# Shaping an antibody Fv against Tdi1

The starting design is an antibody Fv set against a bacterial T6SS immunity protein Tdi1 C-terminal domain-containing protein. Nothing here is measured: all structures and outcomes are computed predictions.

Target sequence: MTLLEAVRNHWSWKGFEAVEILGFNSFGNLLVRSSSDQVWRIIPEELDARRVAGTLAEFESIRSDPEFLRDWDMAALLDVARTTLGPLSGGQFYCLEFPAVLGGAYDASNLALIDSAELIESSGDMARQIDQLPDGTRVRLVD

Starting design: VH: EVKLLESGPGLVQPSQTLSLTCTVSGFPLALYEISWVRQPPGKGLEWIAAILLLNLKRYNSALKSRLSINRDTSKSQVFLKMNSLQTEDTAIYFCTRTSFLSNDEYWGPGTMVTVSS VL: DIQMTQSPPSLSASLGDKVTITCQASQDIGNYFAWYQQKPGKAPRQLIRYAGNVSLGTPSRFSGSGSGRDFSFSISNVASEDIASYYCLQFFRNQTFGAGTKLEIK

Numbering runs sequentially along each chain, without an antibody scheme. Binder residues are marked VH or VL, and unmarked residues belong to the target.

CDR-H2 supplies much of the interface. VH Leu53 rests on Phe98, Pro99 and Met126, while VH Leu54 sits between Cys95 and the helix bearing Leu119, Ser122, Ser123 and Met126. VH Asn55 meets Glu118, VH Leu56 lies against Glu97 and Ile114, and VH Arg58 forms a salt bridge with Glu97. From other loops, VH Leu31 reaches Met126, Gln129 and Ile130, VH Tyr32 touches Leu141, and VH Leu101 meets Phe98.

## 1. VH Y32F

Introduce VH Y32F and what you get is no real shift in predicted binding. The ring lies against the target's Leu141 with or without its hydroxyl, which suggests that the hydroxyl adds little. The starting design remains the baseline, the best design so far.

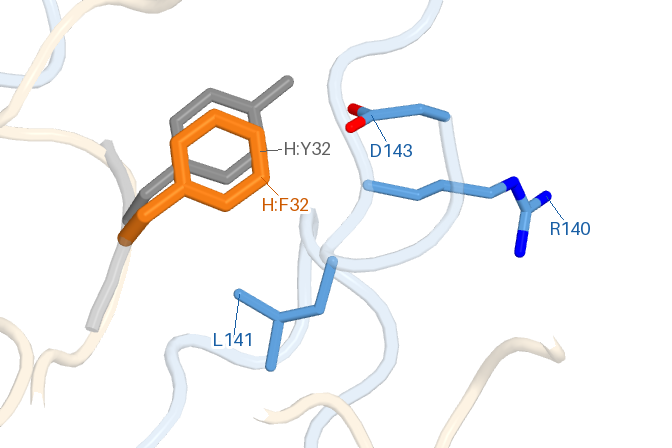
VH Y32F, with the old side chain in gray, the new one in orange, and target Arg140, Leu141 and Asp143 in blue. Here and below, any dashes link polar atoms that lie close in one sampled model; only those that persist from model to model count as bonds in the text.

## 2. VH L54T

VH L54T is predicted to make a far looser binder than the baseline, and is dropped. Leucine fills the space between Cys95 and the target helix, whereas the threonine mutant cannot be placed reliably. A shorter, more polar side chain probably covers this largely nonpolar patch poorly.

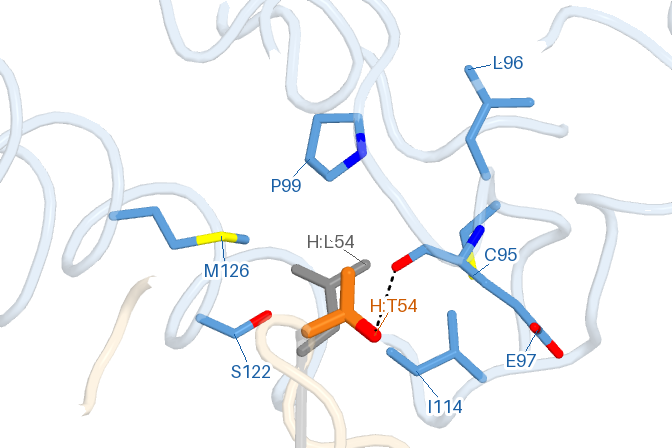
VH L54T beside target Cys95, Pro99, Ile114, Ser122 and Met126.

## 3. VH L54I

Engineered into the baseline, VH L54I greatly loosens modelled binding and is discarded. Leucine's fit against the helix again gives way to an uncertain placement. Isoleucine matches leucine in size and greasiness, so shape is the likely problem: like threonine, it branches at the beta carbon, right beside the backbone.

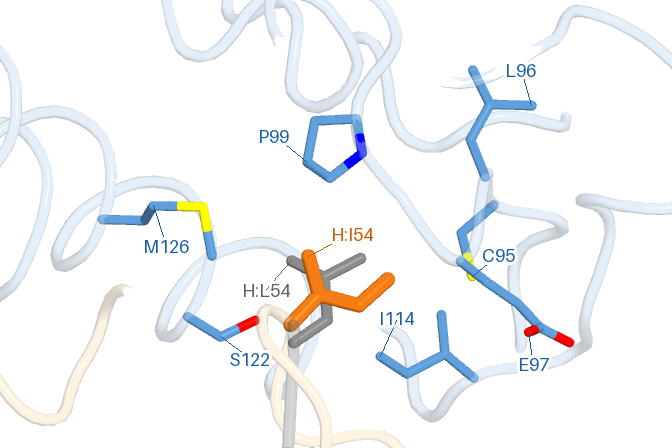
VH L54I among target Cys95, Pro99, Ile114, Ser122 and Met126.

## 4. VH N55V

Introduce VH N55V and you get a steep decline in predicted binding, so the asparagine stays. It rests against Glu118, while the valine mutant has no dependable structure to inspect. A polar amide may suit that acidic neighbor better, or the loop may need a turn that valine adopts poorly.

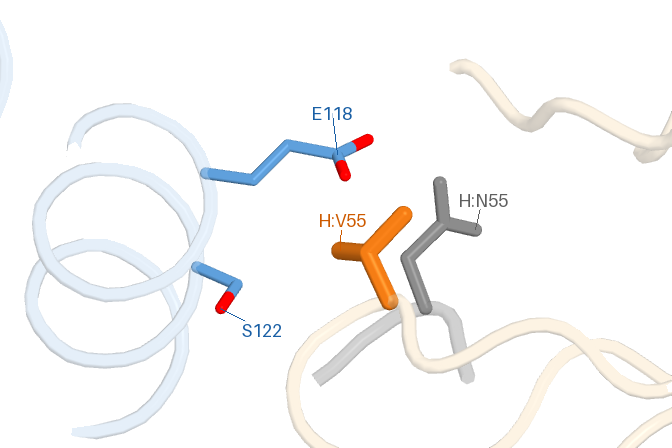
VH N55V with target Glu118 and Ser122.

## 5. VH L52M

VH L52M leaves the binder, by prediction, neither tighter nor looser, and the baseline stands. Leucine only grazes Glu97, whereas methionine settles against it. Extra nonpolar contact with a charged residue seems to be worth little.

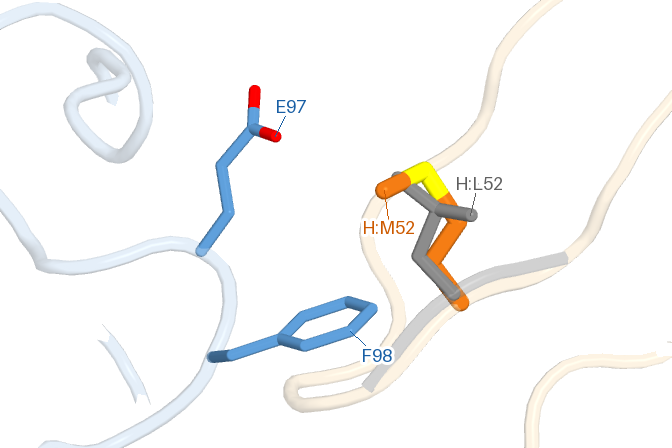
VH L52M near target Glu97 and Phe98.

## 6. VH L54F

Built into the baseline, VH L54F tightens predicted binding and is carried forward. Phenylalanine keeps leucine's contacts along the helix and trades Cys95 for Pro99 and Ile114. Its ring plausibly fills the hollow more completely while avoiding beta branching.

Distant changes may also help. VH Leu101 now touches Gly103, VL Phe92 meets Ala108, and VL Arg93 hydrogen bonds to the Ala108 backbone.

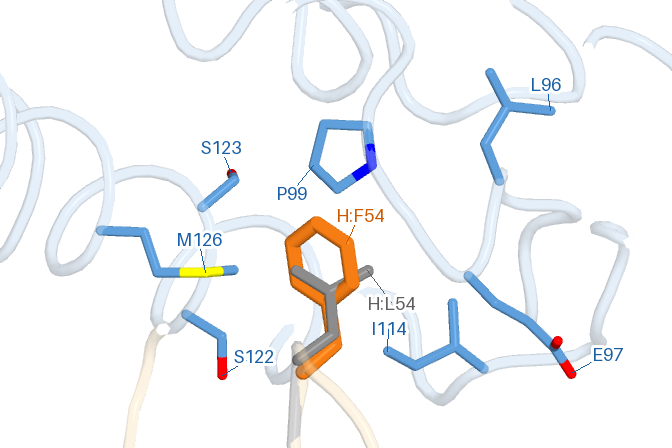
VH L54F among target Pro99, Ile114, Ser122, Ser123 and Met126.

## 7. VH L52R/F54L/L56K

Introduce VH L52R/F54L/L56K and predicted binding falls sharply, so the baseline is unchanged. Before the edits, VH Leu52 touches Glu97, VH Phe54 fills the hollow, and VH Leu56 covers Glu97, Ala112 and Ile114. Afterward, no trustworthy arrangement emerges.

Positive charges might seem to suit Glu97, but burying them beside nonpolar residues is costly. The starting design tolerates VH Leu54, so suspicion falls on the charged pair, though neither is tested alone.

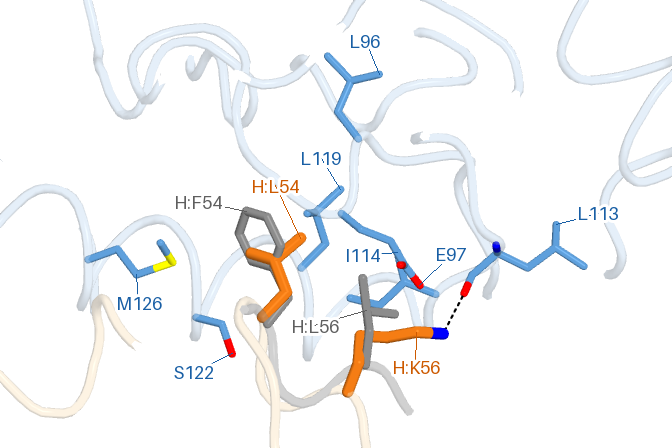
VH F54L/L56K with target Glu97, Ile114, Leu119, Ser122 and Met126.

## 8. VH L31F

VH L31F is expected to make a tighter binder, and this mutant becomes the baseline. Leucine at this stage touches Met126 and Ile130. Phenylalanine keeps these and adds Leu102 and Gln129, apparently spanning the gap between a target loop and the helix. Meanwhile VH Pro28 replaces VH Tyr32 against Leu141, and VL Arg93 reaches Thr84.

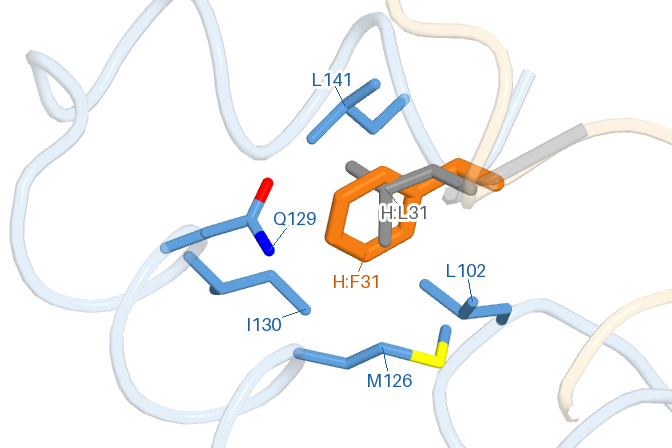
VH L31F beside target Leu102, Met126, Gln129, Ile130 and Leu141.

## 9. VL F92Y

Engineered into the baseline, VL F92Y loosens computed binding and is not kept. Phenylalanine lies across Ala108 and Ser109, but tyrosine retains only Ser109, and VL Arg93 leaves Thr84. The added hydroxyl may be hard to accommodate, nudging the ring off the alanine.

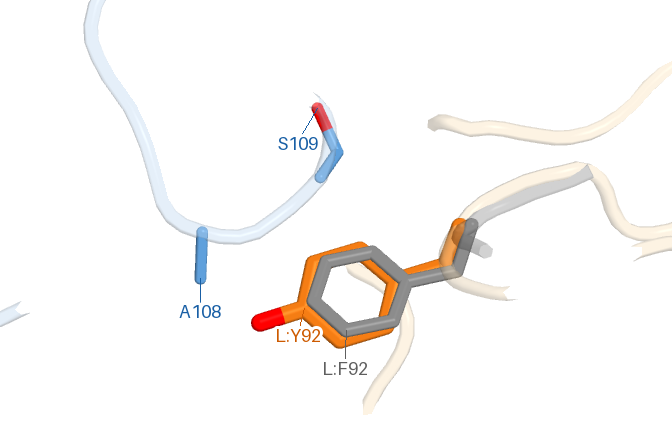
VL F92Y with target Ala108 and Ser109.

## 10. VH F31W/L101W with VL F92T

Combine VH F31W/L101W with VL F92T and you get a large decline in predicted binding, so the set is dropped. VH Trp31 adds Leu47 and a hydrogen bond to Gln129. VH Trp101 keeps Phe98 and exchanges Gly103 for Leu102, Leu141 and Val142.

Against these gains, VL Thr92 loses Ala108 and only brushes Ser109, and VL Tyr32 loses its hydrogen bond to Asp107. VH Pro28 and VH Leu53 also leave Leu141 and Pro99, respectively. Bulky rings may shift the Fv as the VL contacts weaken, but no single edit can be blamed. New contacts do not guarantee a better fit.

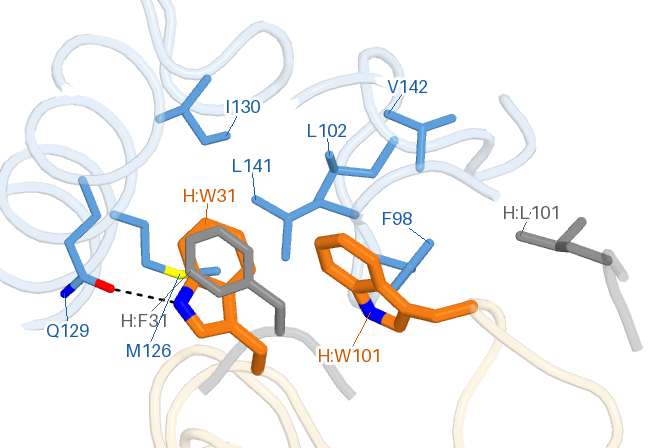
VH F31W/L101W among target Phe98, Leu102, Met126, Gln129, Leu141 and Val142.

## 11. VH A30T/L53P with VL Y32H

VH A30T/L53P with VL Y32H is predicted to give a looser binder, and the baseline holds. VH Thr30 presses on Met126, which alanine only skims, and hydrogen bonds to Gln129. VH Pro53 keeps Phe98 and Met126 but loses Pro99. VL His32 still touches Ser109 but lacks tyrosine's hydrogen bonds to Asp107 and Ser109. Those losses may outweigh the gains, although the edits cannot be separated here.

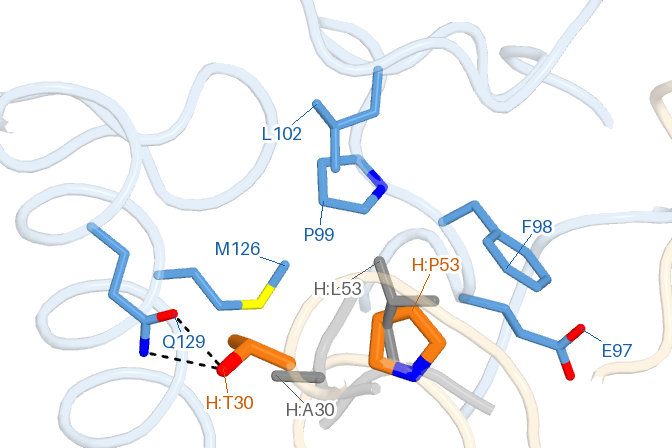
VH A30T/L53P near target Phe98, Pro99, Met126 and Gln129.

## 12. VH E33M/R58K/F100A

Built into the baseline, VH E33M/R58K/F100A tightens modelled binding, and all three edits carry forward. Neither VH Glu33 nor VH Phe100 has a lasting target contact. Now VH Met33 grazes Phe98, and VH Ala100 sits against Gly103 and Phe98, from which VH Leu101 withdraws. VH Lys58 keeps the Glu97 salt bridge but gives up arginine's hydrogen bond to the Ser109 backbone.

Alanine may let CDR-H3 approach more closely, and removing a negative charge near Phe98 may help. The credit belongs to the set.

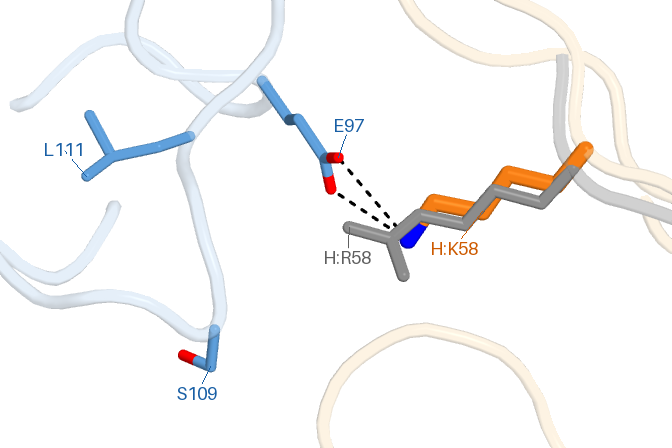
VH R58K with target Glu97, Ser109 and Leu111.

## 13. VH P28I

Introduce VH P28I and predicted binding stays about level, so proline remains. Proline touches Leu141, whereas isoleucine touches Leu133. Swapping one nonpolar partner for another looks like an even trade.

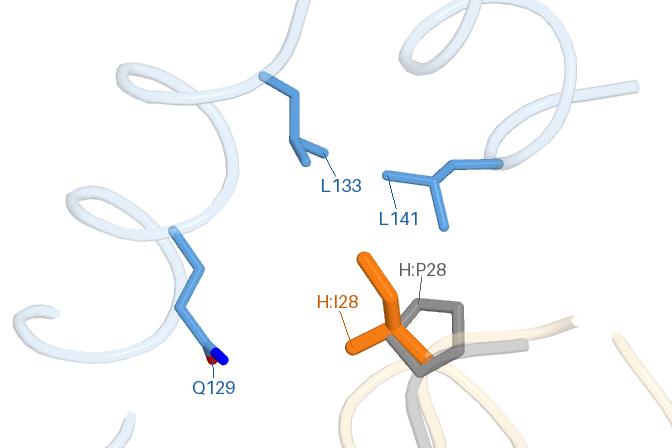
VH P28I beside target Gln129, Leu133 and Leu141.

## 14. VL Y32G

VL Y32G is expected to make a looser binder and is set aside. Tyrosine leans on Ser109 and hydrogen bonds to it and to Asp107, while glycine holds no persistent contact. VL Phe92 also loses Ala108, VL Arg93 loses Thr84, and VH Ala100 loses Gly103. The tyrosine probably steadies this side of the interface, consistent with the histidine in mutant 11.

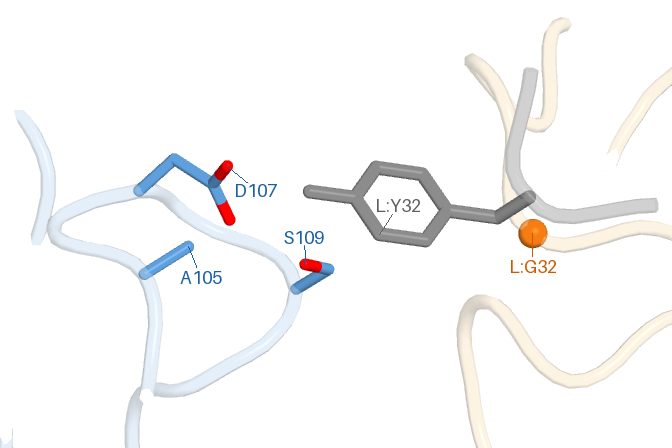
VL Y32G near target Ala105, Asp107 and Ser109.

## 15. VH L53P

Engineered into the baseline, VH L53P roughly preserves predicted binding and is not adopted. Proline covers Phe98, Pro99 and Met126, as leucine does. Nearby, VH Phe31 gains Leu102 and VH Met33 closes on Phe98, while VH Phe54 loses Ile114. This tolerance hints that the other edits account for the decline in mutant 11, although the baseline differs.

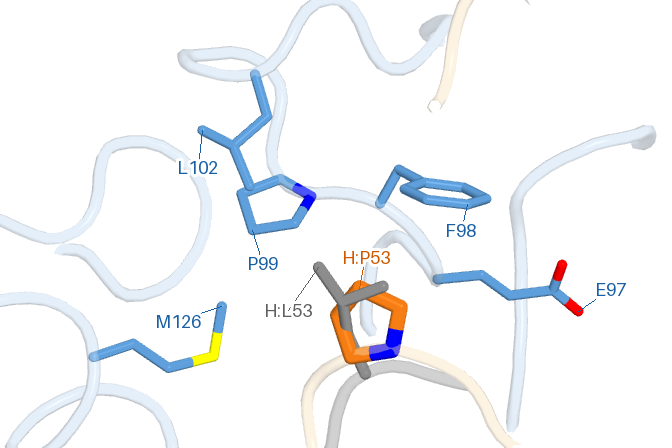
VH L53P among target Phe98, Pro99, Leu102 and Met126.

## What the target wants

The best design is mutant 12, which carries VH L31F/E33M/L54F/R58K/F100A. It is predicted to bind far better than the start, with a confidently modelled interface.

Final design: VH: EVKLLESGPGLVQPSQTLSLTCTVSGFPLAFYMISWVRQPPGKGLEWIAAILLFNLKKYNSALKSRLSINRDTSKSQVFLKMNSLQTEDTAIYFCTRTSALSNDEYWGPGTMVTVSS VL: DIQMTQSPPSLSASLGDKVTITCQASQDIGNYFAWYQQKPGKAPRQLIRYAGNVSLGTPSRFSGSGSGRDFSFSISNVASEDIASYYCLQFFRNQTFGAGTKLEIK

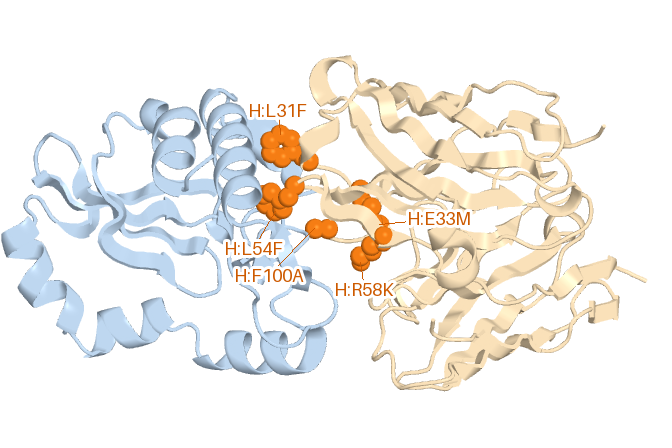
The final complex, with the target pale blue, the binder pale orange, and side chains that differ from the start as orange spheres.

The predictions favor a nonpolar core around the target's Phe98, Pro99 and the Met126 helix. Phenylalanine is preferred at VH 54 and VH 31, with leucine or proline at VH 53 and leucine retained at VH 56. They also favor methionine at VH 33, lysine at VH 58 and alanine at VH 100 as a group, preserving the salt bridge to Glu97. Along the target loop from Asp107 to Ser109, they favor a hydrogen-bonding tyrosine at VL 32 and phenylalanine at VL 92.

The predictions disfavor beta-branched residues at VH 54, valine at VH 55, tyrosine at VL 92 and glycine at VL 32. More tentatively, because these edits come only in combinations, they argue against positive charges at VH 52 and VH 56 and tryptophans at VH 31 and VH 101.